Substitutions in a nanobody against a Paracoccus solute binding protein

The starting design was a 120-residue nanobody modelled against a transferrin-binding protein-like solute binding protein from Paracoccus sp., or possibly one domain of it. All structures and binding changes here were computed, not measured.

Target sequence: MACLFVAACGGGGGSSVTPVDPVAPSFNALMAESRAFYGTYAGDGKLSDNLTPQMPVAGNFNYQGTALLWTGDKINNTSLDTPDMDTVVAAGRLSATADIAGNSITGQITDFKSATGQPMVSGSVGVGGTISDNSYIGTPTGQLNIGINRYNVTGGSVIGHFVGDYARGTAGIVAGNLNEGAETFMMTYTGER

Starting design: QVQLQESGGGSVQAGGSLRLSCVASGSISSIFRMDWYRQAPGKQRELVAGIIGEGVKNYGDFVKGRFTISRDNAKNTVYLQMDSLKPEDTAVYYCAAGTELRGRIDMDYWGHGTQVTVSS

Backbone model:
Amino acid sequence: MACLFVAACGGGGGSSVTPVDPVAPSFNALMAESRAFYGTYAGDGKLSDNLTPQMPVAGNFNYQGTALLWTGDKINNTSLDTPDMDTVVAAGRLSATADIAGNSITGQITDFKSATGQPMVSGSVGVGGTISDNSYIGTPTGQLNIGINRYNVTGGSVIGHFVGDYARGTAGIVAGNLNEGAETFMMTYTGER
Amino acid sequence: QVQLQESGGGSVQAGGSLRLSCVASGSISSIFRMDWYRQAPGKQRELVAGIIGEGVKNYGDFVKGRFTISRDNAKNTVYLQMDSLKPEDTAVYYCAAGTELRGRIDMDYWGHGTQVTVSS
Repeated sequence: MACLFVAACGGGGGSSVTPVDPVAPSFNALMAESRAFYGTYAGDGKLSDNLTPQMPVAGNFNYQGTALLWTGDKINNTSLDTPDMDTVVAAGRLSATADIAGNSITGQITDFKSATGQPMVSGSVGVGGTISDNSYIGTPTGQLNIGINRYNVTGGSVIGHFVGDYARGTAGIVAGNLNEGAETFMMTYTGER
Repeated sequence: QVQLQESGGGSVQAGGSLRLSCVASGSISSIFRMDWYRQAPGKQRELVAGIIGEGVKNYGDFVKGRFTISRDNAKNTVYLQMDSLKPEDTAVYYCAAGTELRGRIDMDYWGHGTQVTVSS
């Protein structure tokens, strides 16, 4: 849309037209995106009030979204309905694909950005599982590097849900072991198609 | 509804050990996490240990390897083994359980607590 030099369209009326073209969003941008998901799918209530009431019978759905990471003693403070936004260590990008007829969803969480004052985080966490009705259960996989420490994800649990009409969104929680329980983490993730 | 029943509290000398148990009953299939919290007189309630999902364990910083949480899924029971007890561990210990939707202070279910007293 080229409005700027329509004869009388002077330069005085511009709101910011500077496109954000980052390679990856900042931590604050990811947090804002996560909050926006909760605004859309929970509104004034809870995500659990908006589980998909009737799942599609078939389809391959691609979800894009965000994830939030907690480590250490902060992992008990958070939950899927009420993530503890004030103690997030890092945020990342969720990409997941659901095969509804095949009863599976597979996703990855990558591209972490750490909160101010938190160690750098990198790696990839696999999420998803076997779909039953509007929910799914699985085991997390992958690797997390936190500061100088390099960890393998060696077990835990993924519980996820489809939210909104026609499985438009998904949200899940991860509890994970790092290096066979030497450390632990929790994540929440949200995405929509 | 879920009911939680703690047991195993009591009095012990410093350096001693106690094992707390929490038996869950009722509609337990949705429980995602079970935690132990404690509250000493005049103090705020604090996490002691938690077990989440398929055995993801977390401990409060003050534990420093002295306590171990475990679970027997066949008995729907969570245990807290407390070793090297100190007088500052004196508190009421509470079992709590919740789904993935609720956390810490807003845990769905709480037991009535069991007293632990550690004498110097």

Numbering runs sequentially along each chain, without an antibody scheme. The binder's Phe32 in CDR1 lay on the target's strand residues Ile159 and Ile173, while Ile52 and Val56 in CDR2 covered the area around target Ala175. Binder Arg33, Leu47 and Asn58 gathered around Asn76 in a short target helix. CDR3 ran along the target loop from Ser79 to Asp81 and reached target Ser48 and His161.

When E100D was introduced into CDR3, predicted binding weakened. Like glutamate, aspartate made a backbone hydrogen bond with target Leu80, packed against Ile159 and Ile173, and hydrogen-bonded to His161. The losses lay elsewhere: binder Leu47 left target Asn76, and binder Ile52 left target Ile75 and Met186. The shorter side chain may have kept its partners by shifting the binder. The starting design remained the parent sequence.

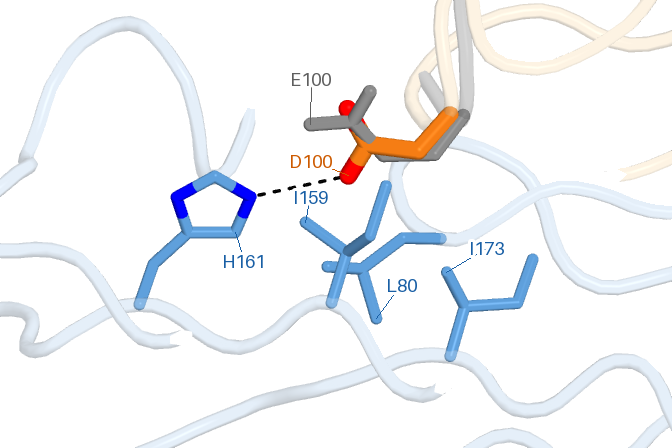
E100D beside target Leu80, Ile159, His161 and Ile173, with the old side chain in gray, the new one in orange and target residues in blue. Each close-up shows one of several predicted models, with close polar atoms joined by dashes; only those that persist from model to model count as bonds in the text.

Against the parent sequence, V56I in CDR2 was predicted to bind far worse. Isoleucine kept valine's contacts with target Ala175, Gly176 and Thr184 and added Asn177, while binder Ile52 lost target Ile75. The extra methyl group may have crowded a close fit against the strand, though the contacts hardly explain so large a drop. Valine was retained.

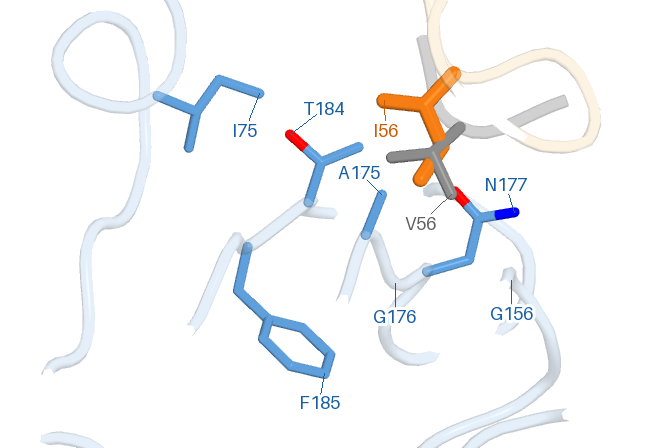
V56I with target Ile75, Ala175, Gly176, Asn177 and Thr184.

For the L101E mutant in CDR3, modelled binding deteriorated sharply. Leucine had rested against target Ser48, Leu80 and Asp81, with its backbone hydrogen-bonded to Ser79. The mutant could not be placed reliably, so its contacts are unknown, but a carboxylate would plausibly be repelled by Asp81 and make a poor partner for Leu80. It was discarded.

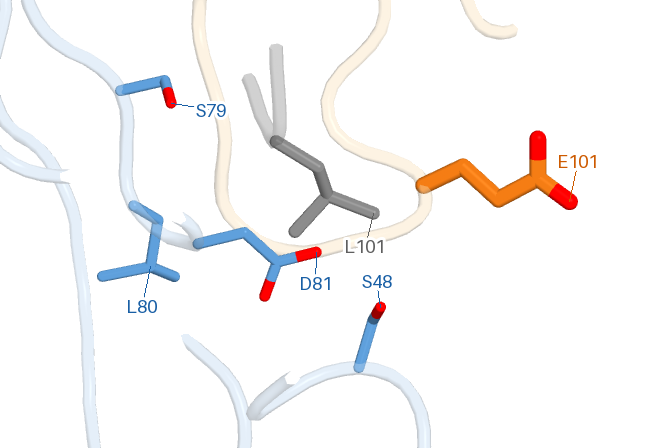
L101E laid onto the parent's pose, near target Ser48, Ser79, Leu80 and Asp81.

With L101N in the binder, predicted binding was also much weaker, and leucine stayed. Again no dependable pose emerged. Asparagine is neutral, so charge repulsion could not account for both results, and the loss of leucine's nonpolar surface against target Leu80 was a likelier common cause.

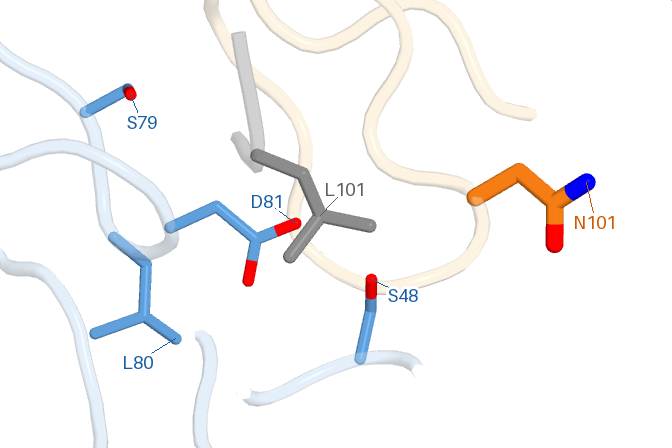
L101N superimposed on the parent's pose, with target Ser48, Ser79, Leu80 and Asp81.

Compared with the parent sequence, G53D+L101F came out far worse in the prediction and was dropped. Gly53 in CDR2 had only grazed target Ser157, whereas binder Leu101 had been seated against the target loop. With no trustworthy structure for the pair, this mutant alone could not show which substitution was responsible.

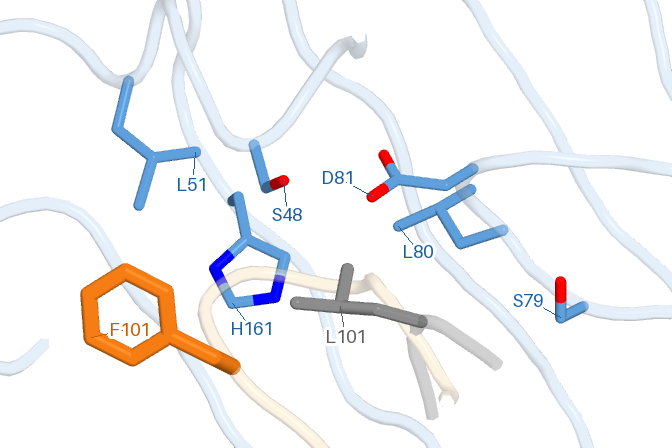
L101F from the double mutant, laid onto the parent's pose among target Ser48, Leu51, Leu80, Asp81 and His161.

For L101F alone, predicted binding improved, and this mutant became the parent sequence. Phenylalanine preserved leucine's contacts and also reached target His161, a suitable partner for an aromatic ring. Binder Glu54 gained packing against target Gly156, as did binder Arg104 against target Asn76. The preceding failure therefore pointed to G53D, perhaps because that position had no room for aspartate or needed glycine's backbone flexibility.

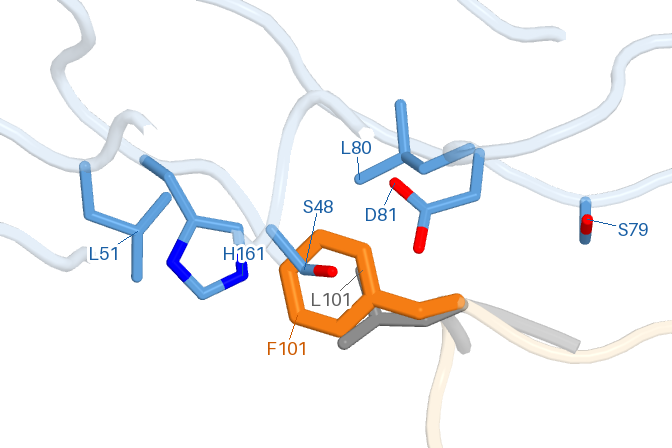
L101F among target Ser48, Leu51, Ser79, Leu80, Asp81 and His161.

When E100D was introduced into this new parent, computed binding stayed about the same. The residue again kept its partners. Hydrogen bonds appeared from binder Arg33 to the backbone of target Thr78 and from binder Asp35 to target Asn76, while the new packing by binder Glu54 and Arg104 disappeared. These changes may have cancelled out, and glutamate was kept.

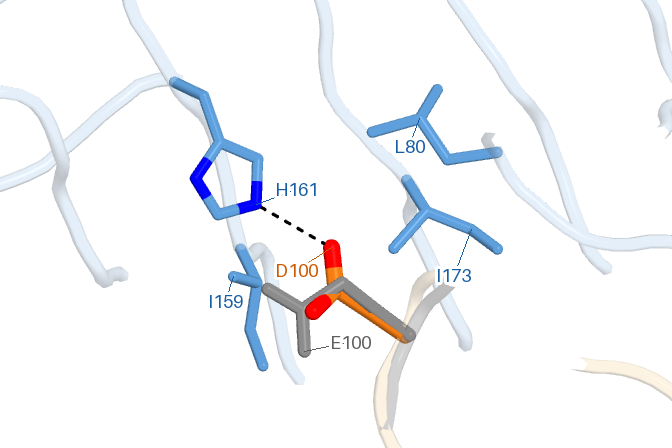
E100D with target Leu80, Ile159, His161 and Ile173.

Relative to the parent sequence, F101R was predicted to be far worse and was rejected. The mutant had no reliable placement on the target. Arginine might have been expected to pair with target Asp81, but the result suggested that this site favored a nonpolar side chain over a charge of either sign.

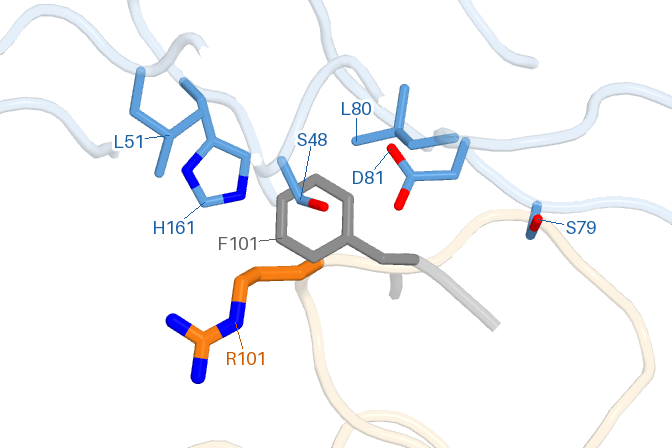
F101R overlaid on the parent's pose, near target Ser48, Leu51, Leu80, Asp81 and His161.

For the I105F mutant in CDR3, modelled binding improved. Isoleucine had made no consistent contact, whereas phenylalanine lay against target Asn77, probably because the longer, flat ring could reach the helix. Binder Arg33 gained the hydrogen bond to the backbone of target Thr78, and binder Arg104 lost its packing against target Asn76. The substitution joined L101F in the parent sequence.

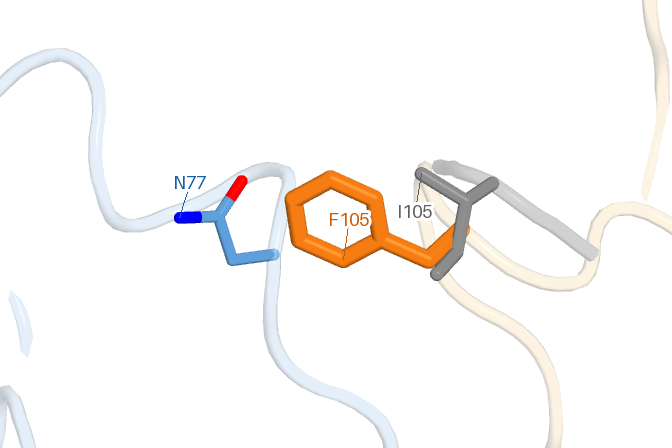
I105F beside target Asn77.

Once E100D was added to that background, predicted binding weakened. The residue's own contacts were unchanged, but binder Ile52 lost target Ile75, and binder Arg102 lost a salt bridge that it made with target Asp81 in the parent. Binder Arg104 regained packing against target Asn76. The cost again appeared indirect, and the mutant was set aside.

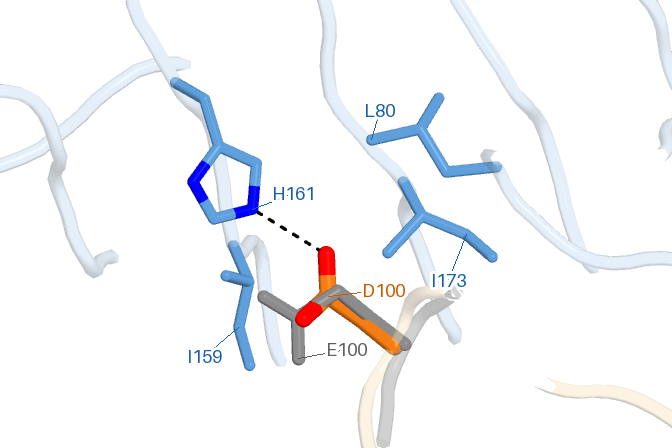
E100D near target Leu80, Ile159, His161 and Ile173.

Set against the same parent sequence, E100D+R102S was predicted to be about equivalent and was not adopted. Binder Asp100 retained glutamate's contacts. Binder Arg102 had paired with target Asp81 but also sat near the positive charge of target Lys46, whereas serine merely brushed target Ser79. Since E100D alone had been worse, R102S seemed to compensate, possibly because relief from repulsion outweighed the lost salt bridge.

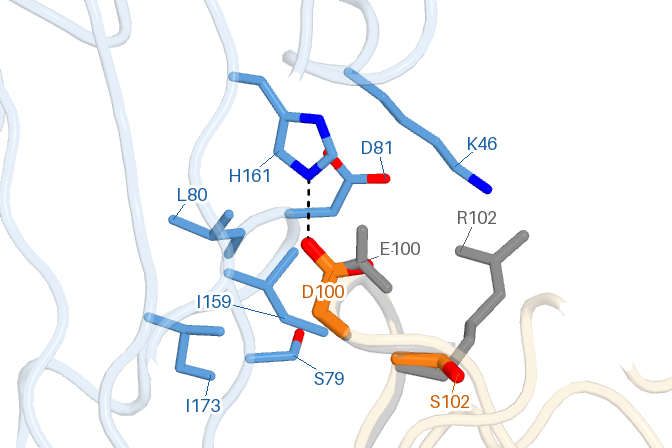
E100D+R102S with target Lys46, Ser79, Leu80, Asp81, Ile159, His161 and Ile173.

For the K57L+R102S mutant, computed binding improved, and both substitutions were carried forward. At position 57 in CDR2, lysine and leucine alike only skimmed target Thr184. Serine again removed both the like-charge approach to target Lys46 and the salt bridge, and binder Asp35 gained a hydrogen bond to target Asn76. The previous mutant made a contribution from R102S plausible, but neither substitution was tested alone.

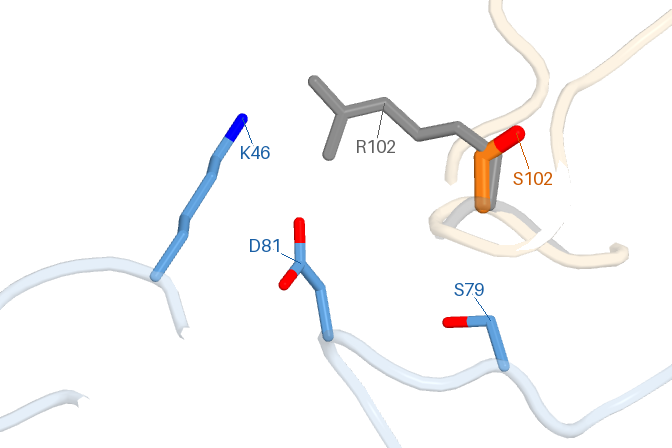
R102S near target Lys46, Ser79 and Asp81.

With G55Y introduced into CDR2, predicted binding hardly moved. Glycine had made marginal contact with target Asn177, and tyrosine hydrogen-bonded to that residue through its backbone. The ring itself found no packing partner, which may explain why so much added bulk mattered so little. Glycine stayed.

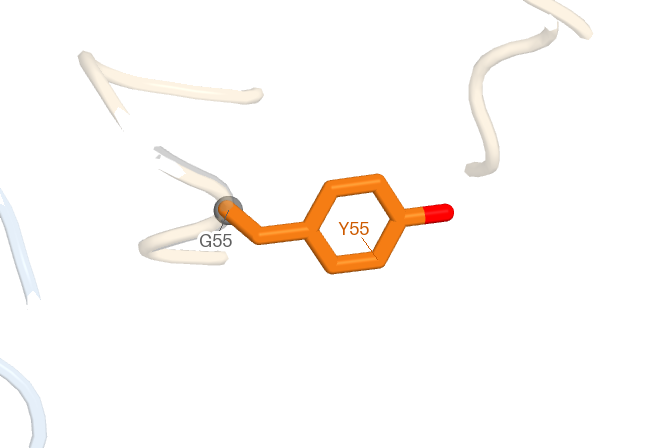
G55Y, with no target residue close enough to be drawn.

Next to the parent sequence, the reversion F101L was predicted to bind far worse. Leucine still met target Ser48, Leu80 and Asp81 and kept the backbone hydrogen bond to Ser79, but it no longer reached His161. This supported the inference that the ring's contact with the histidine mattered, and phenylalanine was retained.

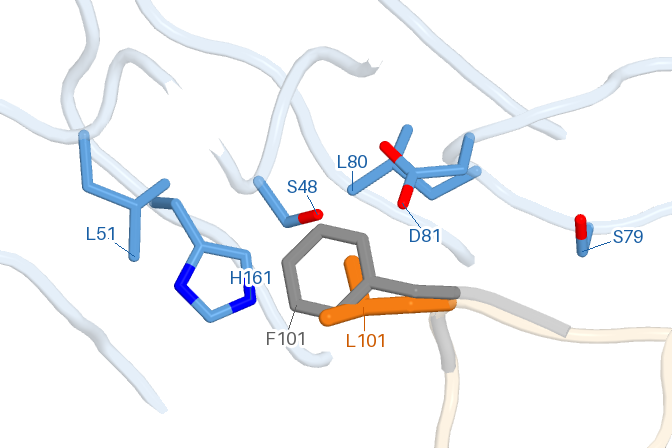
F101L among target Ser48, Leu51, Ser79, Leu80, Asp81 and His161.

For the F32P mutant in CDR1, modelled binding deteriorated greatly. Phenylalanine had covered target Ile159 and Ile173, while proline scarcely reached Ile159. Binder Arg33 and Asp35 lost their respective hydrogen bonds to target Thr78 and Asn76, and binder Ile52 left target Ile75. Proline probably both uncovered a hydrophobic patch and distorted the loop, and it was not kept.

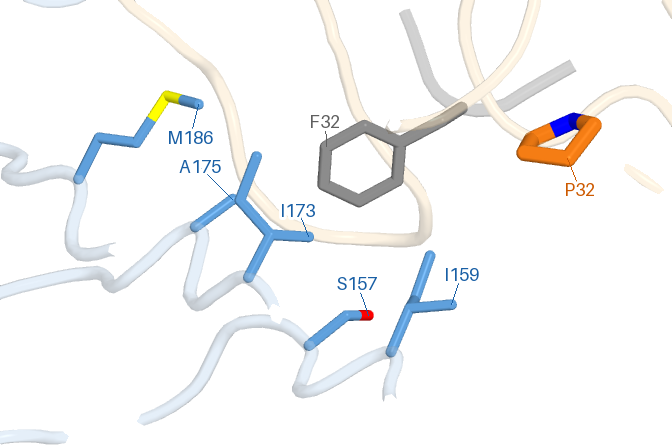
F32P with target Ser157, Ile159, Ile173, Ala175 and Met186.

When D35N+G103A was introduced, predicted binding remained about the same. Asn35 in CDR1 hydrogen-bonded to target Asn76 as aspartate had, and Ala103 in CDR3 packed against target Thr78, where glycine had only skirted residues 76 to 79. Binder Phe32 gained target Met186, and binder Arg33 and Ile52 made new contacts with target Asn76. However, binder Asn58 and Arg104 lost hydrogen bonds with that asparagine, and binder Phe105 left target Asn77. The exchange appeared roughly even, and the parent sequence stood.

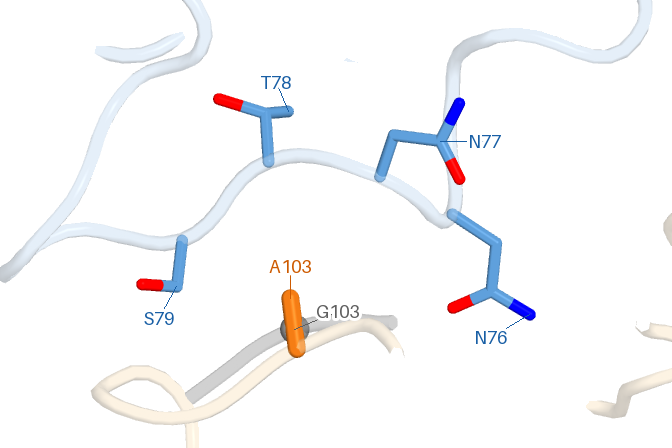
G103A beside target Asn76, Asn77, Thr78 and Ser79.

In comparison with the parent sequence, I52L in CDR2 was computed to be roughly equivalent and was not taken up. Isoleucine had touched target Ile75, Ala175 and Met186, while leucine kept only Met186. The thinner packing carried no evident cost, which cautioned against blaming earlier declines on the loss of Ile75 alone.

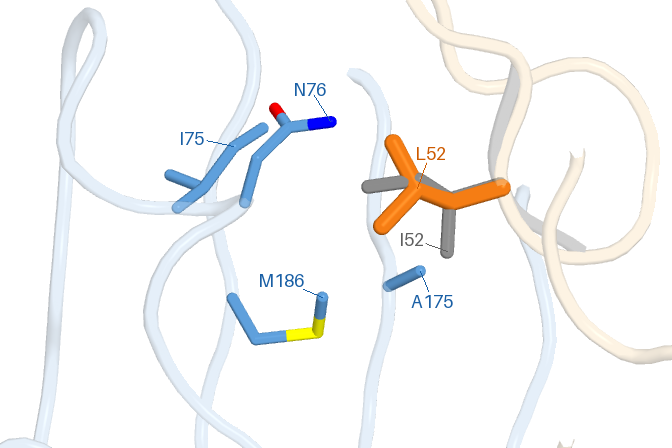
I52L with target Ile75, Asn76, Ala175 and Met186.

For the G50H mutant in CDR2, predicted binding deteriorated. Glycine had lain just within reach of target Asn76. Histidine packed against both Ile75 and Asn76, and binder Tyr37 gained a hydrogen bond to the latter. In return, binder Ile52 and Asn58 lost target Ile75, and Asn58 lost its hydrogen bond to target Asn76. The ring seemed to displace its neighbors, and glycine was kept.

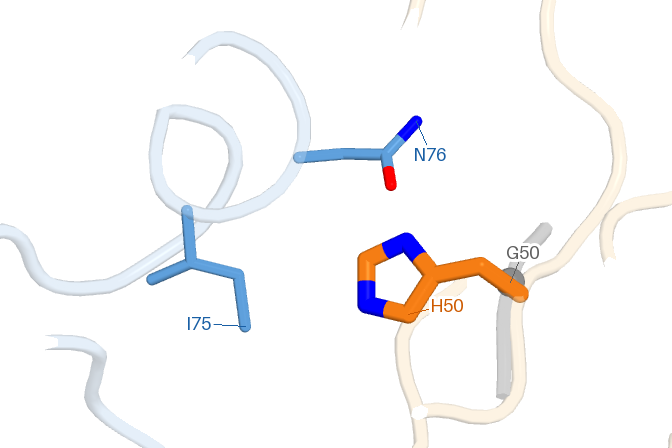
G50H beside target Ile75 and Asn76.

The best design overall carried K57L+L101F+R102S+I105F. It was predicted to bind far better than the starting design, and its interface was modelled with confidence.

Final design: QVQLQESGGGSVQAGGSLRLSCVASGSISSIFRMDWYRQAPGKQRELVAGIIGEGVLNYGDFVKGRFTISRDNAKNTVYLQMDSLKPEDTAVYYCAAGTEFSGRFDMDYWGHGTQVTVSS

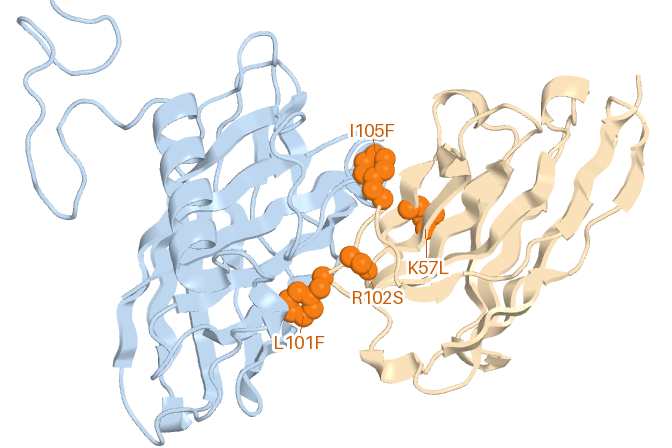
The whole final complex, with the target in pale blue, the binder in pale orange and the side chains that differ from the start as orange spheres.

The predictions favored a binder that presented aromatic rings to this target: Phe101 against target Leu80 and His161, Phe32 over target Ile159 and Ile173, and Phe105 against target Asn77. Around them, binder Arg33, Asp35, Asn58 and the Arg104 backbone supplied hydrogen bonds to target Asn76. Glutamate was the safer choice at binder position 100, between target Leu80 and His161. A small, neutral serine appeared to suit position 102 near target Lys46, although it was adopted only together with binder Leu57. In CDR2, the predictions favored Gly50, Gly53 and Val56, while tolerating leucine at 52 and tyrosine at 55. They argued against charged or polar side chains at 101, proline at 32, added bulk at 50 or 56, and, at least alongside Phe101, aspartate at 53.